The target was a metal-dependent transcriptional regulator from Archaea, or possibly one domain of it. Its binding site was a patch of beta strands with exposed hydrophobic side chains, bordered by a loop and by helices rich in glutamate.

The target sequence: MSNVYRYLKEIYRAYEEGIPLVGPTQISKALNVSKSTAHHMLKNMASMGYGIYMERKGFMLNEKGMEMARKIMRKHRIIESFLVSTFSMSACQACEEAGRIDGCIGDEIVEMMEKRFNYTTCPCGKEIPK

The starting design, an 80-residue minibinder: MDEGQRQELLGLLSRFMARTKRLLAEAQAAANKDRALIAQLKIDLKNAQTFYNIVAYDSDEDGEFVYRHQVAIYRRLDRQ

Computed backbone of the complex, before any changes:
Amino acid sequence: MSNVYRYLKEIYRAYEEGIPLVGPTQISKALNVSKSTAHHMLKNMASMGYGIYMERKGFMLNEKGMEMARKIMRKHRIIESFLVSTFSMSACQACEEAGRIDGCIGDEIVEMMEKRFNYTTCPCGKEIPK
Amino acid sequence: MDEGQRQELLGLLSRFMARTKRLLAEAQAAANKDRALIAQLKIDLKNAQTFYNIVAYDSDEDGEFVYRHQVAIYRRLDRQ
Repeated sequence: MSNVYRYLKEIYRAYEEGIPLVGPTQISKALNVSKSTAHHMLKNMASMGYGIYMERKGFMLNEKGMEMARKIMRKHRIIESFLVSTFSMSACQACEEAGRIDGCIGDEIVEMMEKRFNYTTCPCGKEIPK
Repeated sequence: MDEGQRQELLGLLSRFMARTKRLLAEAQAAANKDRALIAQLKIDLKNAQTFYNIVAYDSDEDGEFVYRHQVAIYRRLDRQ
């Protein structure tokens, strides 16, 4: 749960910055894992049907992978917004704490948070994916 | 991907790279440089160059994947 969602979120962040094709070096730096670990996980995500790994070019999400990445990032950013607005957390602390729970929290609770408090952007300034 | 689709995407990528190179040169020559714009244009150019190389020279499977996921984007950018 945590590994796949961590990678999907990081690949989605790269996509938002205009980088749709990510390699193990970029991912290893962002997630603080070895390049070998990042390479293995990116190939596993391709075999799981989230995208394709093009040798020496990197990994790119397909439609299924993009849909899943949007879904988890949406949960993540709604939770961040809730933590900042409710508990006055810093954005950095909220990102860490949201990452601990975003894979475990039910979709309905996240929807209630968004609708009750009308979140549209996260504390980082990024849009909350639909 | 048939050869017509391949040539369409290669054409879109070529035109986008030419325009992006011109915009990058202009941004780098500006008296008050916009560093964020320059960085984004470099990323855009690198992406397009990589996709061009995949479609033109790599396996048919990789080229087809790029076509399926990128052609609509570069069609839209070409109309700007």

All the structures here were computed, and every verdict on binding came from a prediction about the interface, with nothing measured in a lab.

The binder met the target with its second and third helices and the loop between them. Helix 2 lay against the target loop around Gly18 and Pro20, while helix 3 crossed the strands carrying target Ile52, Met54 and Met60. Each mutant was made from the best design so far, called the reference, and compared with it. At first, the reference was the starting design.

The first mutant carried His69→Asn in binder helix 3. The histidine had touched target Met60, Asn62 and Glu63, with a hydrogen bond to the glutamate. The mutant scored about level with the reference, which stayed in place. In a shifted pose, the asparagine met target Ile52, Met60 and Asn62 and hydrogen-bonded to the backbone of Leu61, while helix 2 picked up contacts around target Tyr15, Glu16 and Gly18. Other contacts fell away, and the exchange seems to have been an even one.

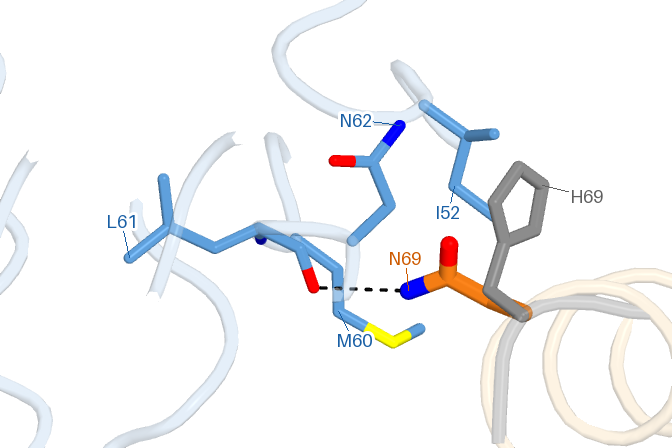
His69→Asn near target Ile52, Met60, Leu61 and Asn62, with the old binder laid onto the new pose, the old side chain in gray, the new one in orange and target residues in blue. These views use one predicted model apiece and draw its polar contacts as dashes; the discussion ignores those that don't recur across predictions.

Asp62→Glu lengthened an acidic side chain early in binder helix 3, where the aspartate had rested against target Met54. Predicted binding hardly moved, and the change was not kept. The glutamate touched the same methionine, suggesting that there was room for an extra methylene group but little use for it.

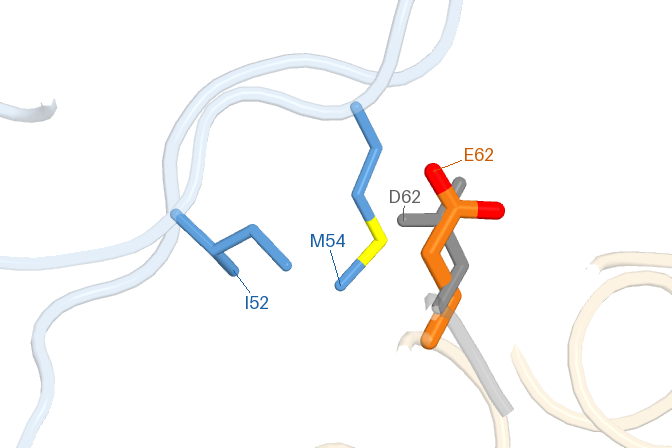
Asp62→Glu beside target Ile52 and Met54.

Asp58→Glu made the same substitution in the binder's loop, where the aspartate had formed a salt bridge with target Lys57. This mutant was predicted to bind worse, so the aspartate stayed. The model could not place the mutant on the target reliably, which left no contacts to interpret. The loop may depend on the shorter side chain's geometry, but that is only a guess.

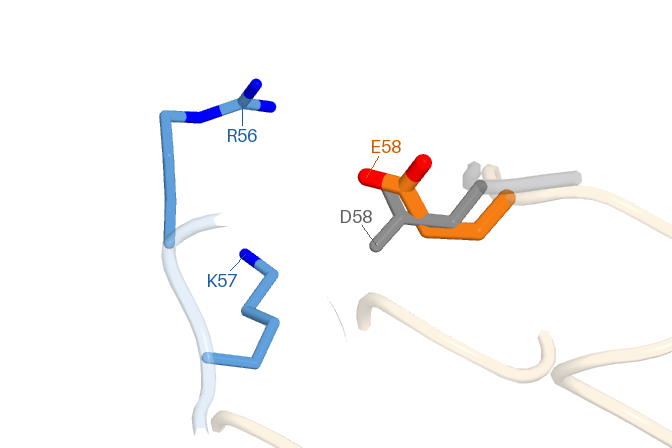
Asp58→Glu with target Arg56 and Lys57.

Phe65→Gln replaced an aromatic ring in binder helix 3 with a flexible, polar side chain. The ring had lain against target Ile52, Met60 and Asn62. The mutant scored above the reference and took its place. The glutamine touched target Ile52 and Met54, and the pose shifted: binder Ile43 reached target Glu16, binder Lys46 met target Gly18, and binder Asn47 moved its hydrogen bond from the backbone of target Gly18 to that of Tyr15. Removing the ring may have let the helices settle more comfortably. However, His69→Asn had brought the same helix 2 contacts without a gain, so they were probably not the whole explanation.

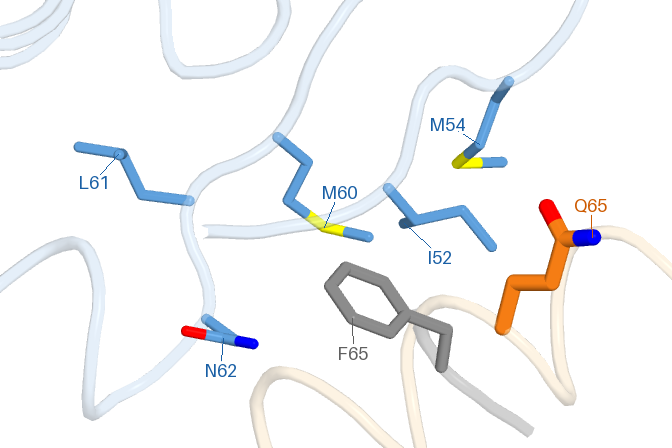
Phe65→Gln among target Ile52, Met54, Met60, Leu61 and Asn62.

Arg68→Gln removed a positive charge from binder helix 3, at a position that had made no lasting contact with the target. The prediction was essentially unchanged, and the reference kept its arginine. The glutamine did not engage the target either, which probably explains why the swap mattered so little.

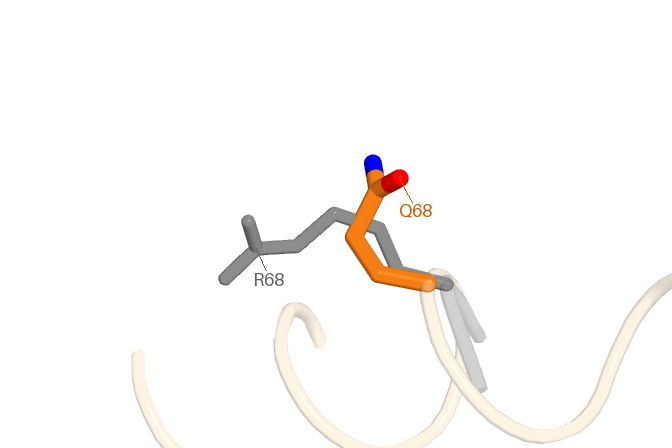
Arg68→Gln, with no target residue near enough to be drawn.

Gln40→Arg added a positive charge to binder helix 2, where the glutamine had no consistent partner on the target. The result was a large predicted gain, and this mutant became the reference. The arginine formed a salt bridge with Glu127, in a loop near the target's C terminus. Binder Ile43 also gained contact with target Gly18, while binder Gln65 let go of target Ile52. Arginine's length and charge likely gave the binder an extra anchor beyond the hydrophobic patch.

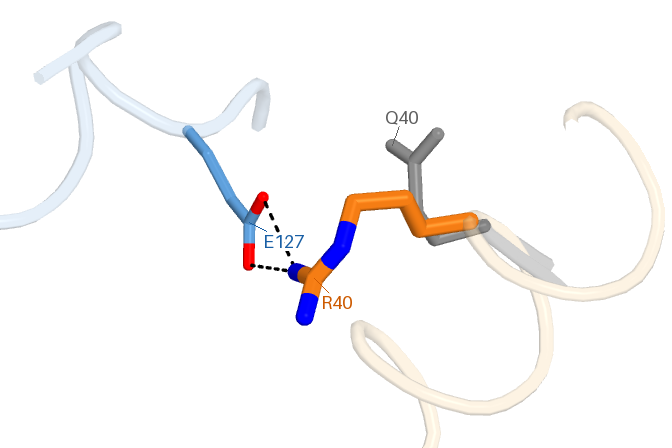
Gln40→Arg with target Glu127.

Gln70→Ile put a branched hydrophobic residue into binder helix 3. The glutamine had touched target Met60 and hydrogen-bonded to the backbone of target Leu61. The mutant scored far below the reference and was set aside. Isoleucine still reached Met60, but its side chain cannot form hydrogen bonds. Helix 2 contacts also rearranged, and binder Arg40 lost its salt bridge. The glutamine's bond may have helped hold the whole binder in register.

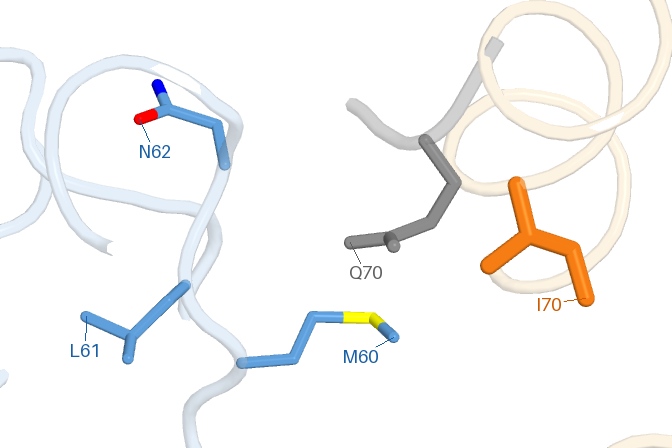
Gln70→Ile beside target Met60, Leu61 and Asn62.

Val66→Leu enlarged a binder helix 3 residue that had nestled against target Met54 and Met60. By the model, this mutant was much less likely to bind, and valine was retained. The leucine touched only Met60, binder Arg40 lost its salt bridge, and binder Ile43 slipped away from target Glu17 and Gly18. Leucine branches farther from the backbone than valine does, and a poor fit at this central spot may have disturbed contacts well away from it.

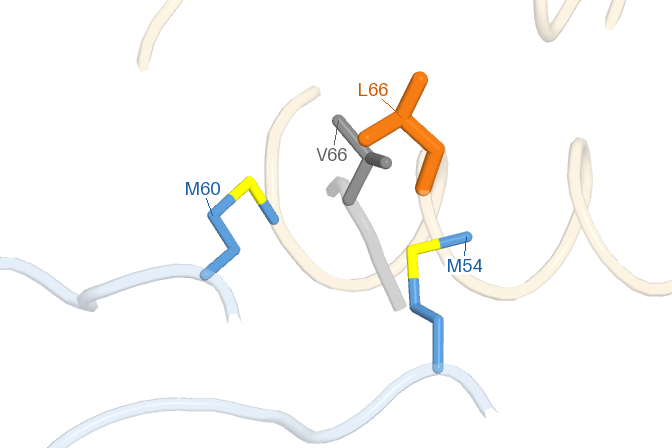
Val66→Leu with target Met54 and Met60.

Phe51→Trp gave binder helix 2 a larger aromatic group where the phenylalanine had sat against target Pro20 and Met60. It brought a large predicted loss and was dropped. The tryptophan kept those partners and added target Leu21, but binder Val66 lost touch with target Met60. The bigger ring system may have crowded the packing around that methionine, at a cost its longer reach did not repay.

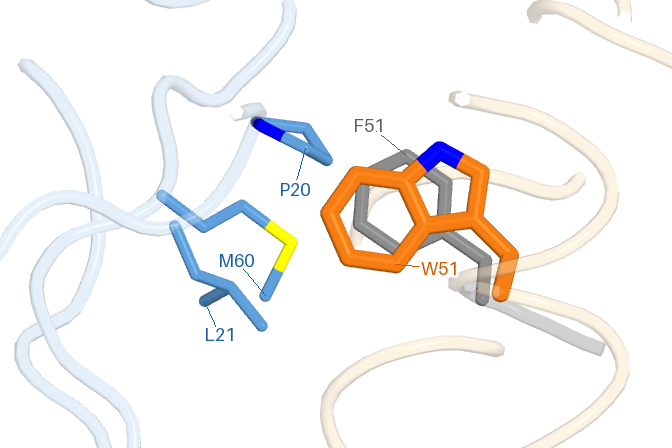
Phe51→Trp near target Pro20, Leu21 and Met60.

Ile43→Lys placed a positive charge on binder helix 2, where the isoleucine had leaned on target Glu16, Glu17 and Gly18. The mutant scored below the reference and was not carried forward. The lysine touched target Tyr15 and Glu16 but made no salt bridge, despite the acids nearby. It apparently gave up a close fit against the end of the target helix without gaining a charge pair in return.

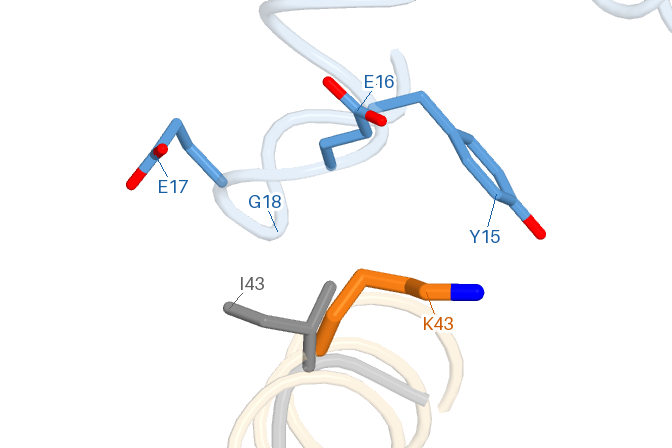
Ile43→Lys alongside target Tyr15, Glu16, Glu17 and Gly18.

His69→Trp returned to binder helix 3, where the histidine now contacted target Gly51, Ile52, Met60 and Asn62. This mutant was predicted to bind far worse, and the reference stood. The tryptophan kept all of those neighbors except Gly51, and binder Gln65 regained target Ile52. Such modest differences do not explain the size of the loss, though the bulky ring may have been hard to fit so close to the strands.

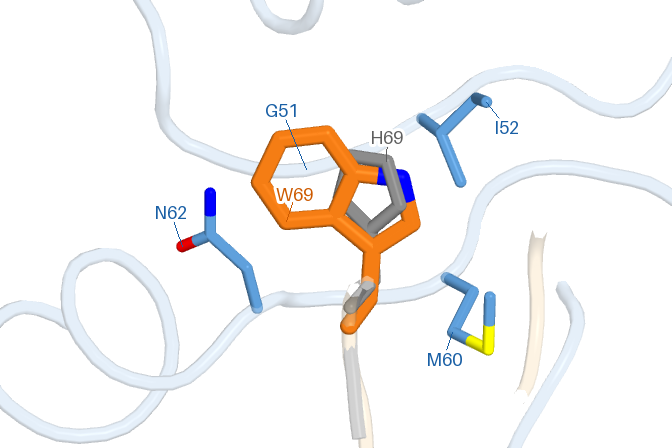
His69→Trp among target Gly51, Ile52, Met60 and Asn62.

His69→Glu swapped the same binder histidine, with the same neighbors, for an acid. The mutant fell far below the reference and was discarded. The glutamate held on to target Ile52 alone, losing Gly51, Met60 and Asn62. A carboxylate is costly to bury against hydrophobic side chains, and nearby acids such as target Glu63 may also have repelled it.

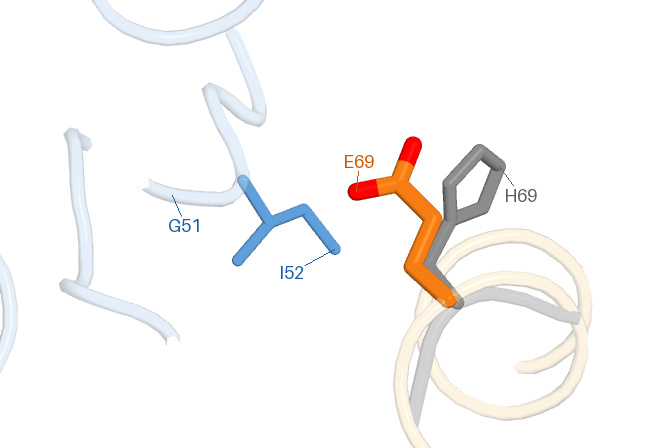
His69→Glu near target Gly51 and Ile52, with the old binder laid onto the new pose.

His69→Ala cut that binder side chain to a methyl group, removing the ring that had touched target Gly51, Ile52, Met60 and Asn62. The model rated this mutant more likely to bind, making it the new reference. Alanine still reached target Ile52, Met60 and Asn62. Around it, binder Gln65 and Arg68 met target Ile52, and binder Ile73 met target Asn62. A small residue probably let helix 3 lie closer to the target. That would fit the losses with bulky tryptophan and charged glutamate, as well as the neutral result for mid-sized asparagine in the starting design.

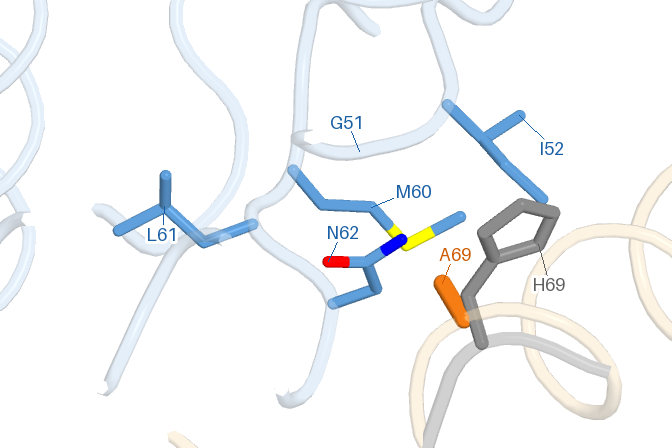
His69→Ala with target Gly51, Ile52, Met60, Leu61 and Asn62.

Ile54→Asp introduced an acid late in binder helix 2, where the isoleucine had rested against target Lys57. The predicted loss was large, so isoleucine stayed. The aspartate did form a salt bridge with the lysine, but the pose shifted. Binder Arg40 lost its bridge to target Glu127 and binder Ile43 lost part of its footing, while binder Asp34 paired with target Lys130. The new charge pairs apparently could not replace the nonpolar contact and the earlier seating of the helix.

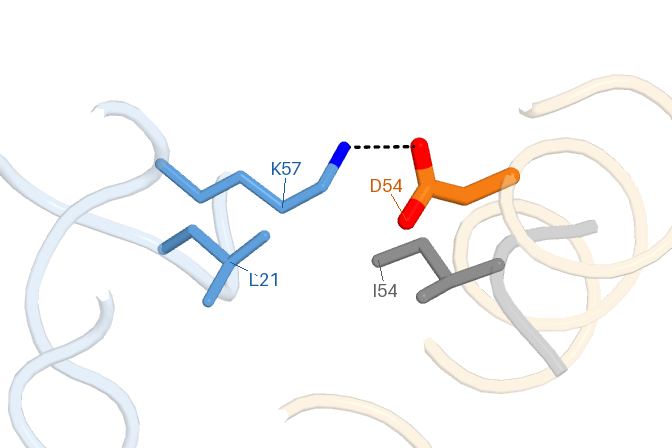
Ile54→Asp near target Leu21 and Lys57.

Val66→Ile added a carbon to the binder valine lying against target Met54 and Met60. The mutant scored on a par with the reference and did not replace it. Isoleucine kept both methionines, although binder Phe51 lost contact with target Met60. Like valine, and unlike leucine, isoleucine branches right next to the backbone, so shape seems to have mattered more here than size.

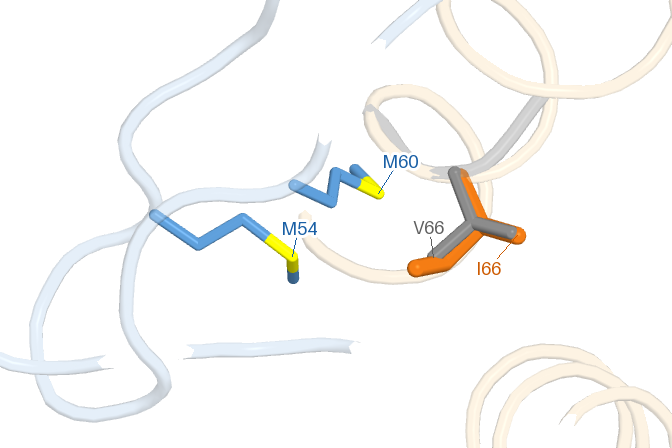
Val66→Ile with target Met54 and Met60.

Ile43→Asn put a compact amide on binder helix 2, replacing the isoleucine against target Glu16, Glu17 and Gly18. There was no clear predicted gain or loss, and the reference was unchanged. The asparagine preserved those contacts and added a hydrogen bond to the backbone of Glu16. Taken with the lysine result, this suggested that the position suited a compact, uncharged side chain, whether polar or hydrophobic.

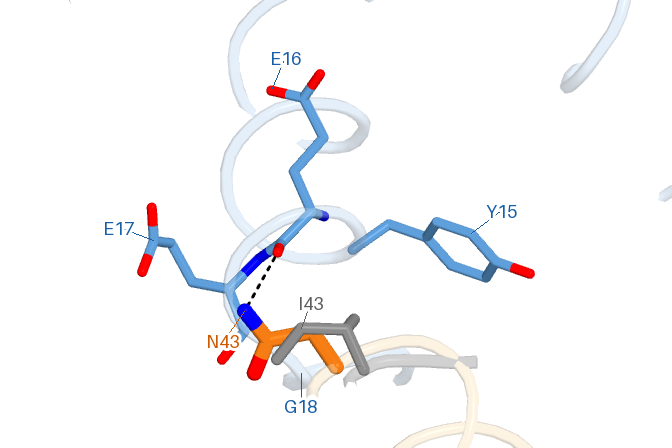
Ile43→Asn alongside target Tyr15, Glu16, Glu17 and Gly18.

Gln70→Ile was then made in the reference that carried Ala69. Here the binder glutamine's contact was its hydrogen bond to the backbone of target Leu61. Once again the mutant was predicted to bind far worse, and glutamine remained. The isoleucine only grazed target Met60, and binder Ile54 and Asp62 drifted from target Lys57 to other partners. A large loss in both backgrounds strengthened the case that the hydrogen bond mattered.

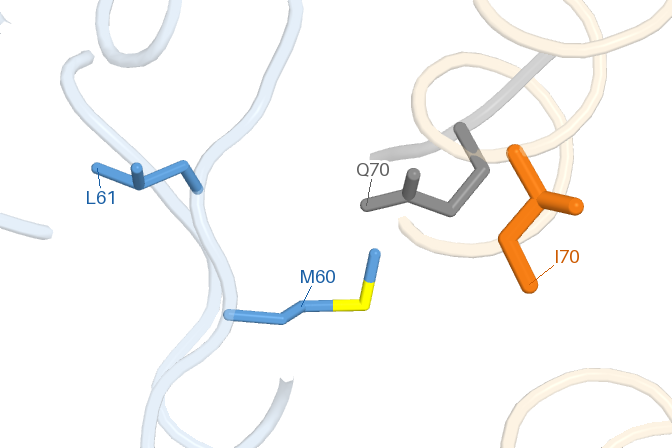
Gln70→Ile beside target Met60 and Leu61.

Gln65→Met exchanged the binder glutamine touching target Ile52 and Met54 for a nonpolar side chain of similar length. By the model, the mutant was about as likely to bind as the reference, which was kept. Methionine touched the same residues, while binder Asp62 lost contact with target Lys57. The earlier gain at this position therefore probably owed more to replacing the rigid ring with a flexible chain than to glutamine's polarity.

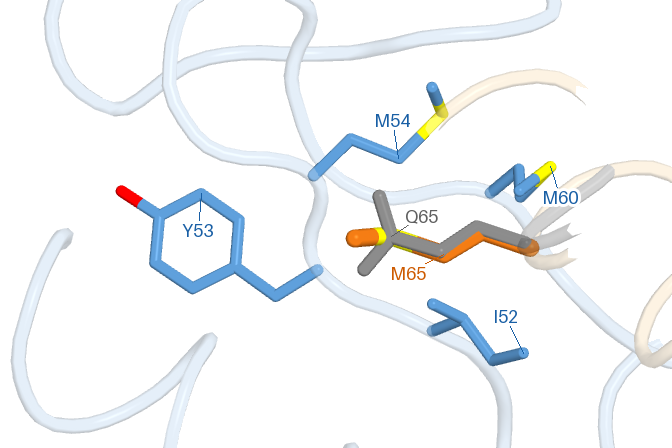
Gln65→Met among target Ile52, Tyr53, Met54 and Met60.

The best design of the series combined Phe65→Gln, Gln40→Arg and His69→Ala. It scored far above the starting design, and its interface was predicted with confidence.

Its sequence: MDEGQRQELLGLLSRFMARTKRLLAEAQAAANKDRALIARLKIDLKNAQTFYNIVAYDSDEDGEQVYRAQVAIYRRLDRQ

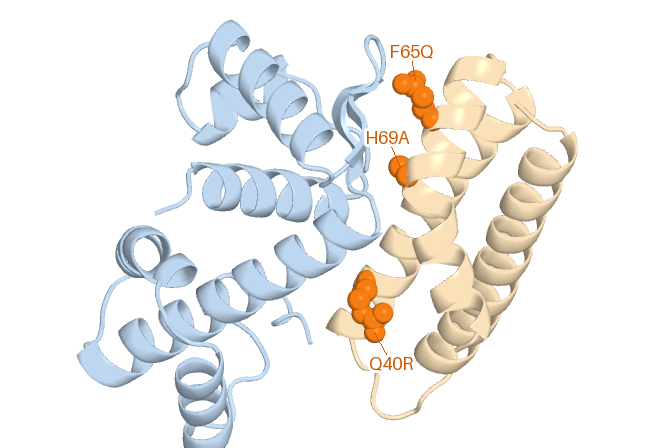
The whole final complex, with the target in pale blue, the binder in pale orange and the side chains that differ from the start as orange spheres.

The predictions favored a binder that fitted closely over the target's hydrophobic patch and was held by polar anchors around it. In the middle, binder Phe51 covered target Pro20 and Met60, and a beta-branched valine or isoleucine at binder position 66 spanned target Met54 and Met60. On the same helix, position 69 did best with tiny alanine, and position 65 with flexible glutamine or methionine. On binder helix 2, position 54 preferred isoleucine to an acid, and position 43 accepted either isoleucine or asparagine.

The favored anchors were binder Arg40 paired with target Glu127, binder Asp58 paired with target Lys57, and binder Gln70 bonded to the backbone of target Leu61. In the final model, binder Asn47 also bonded to the backbone of target Tyr15, and binder Arg76 bridged to target Glu63 and Glu67, though neither position was varied.

The predictions argued against tryptophan at binder position 51 or 69, leucine at 66, a longer acid at 58, and trading the amide at 70 for a hydrophobic group. They also disfavored lysine at 43, aspartate at 54 and glutamate at 69. An added charge was predicted to help where it reached a new partner from an unused position, and to hurt where it replaced a side chain already fitted against the target.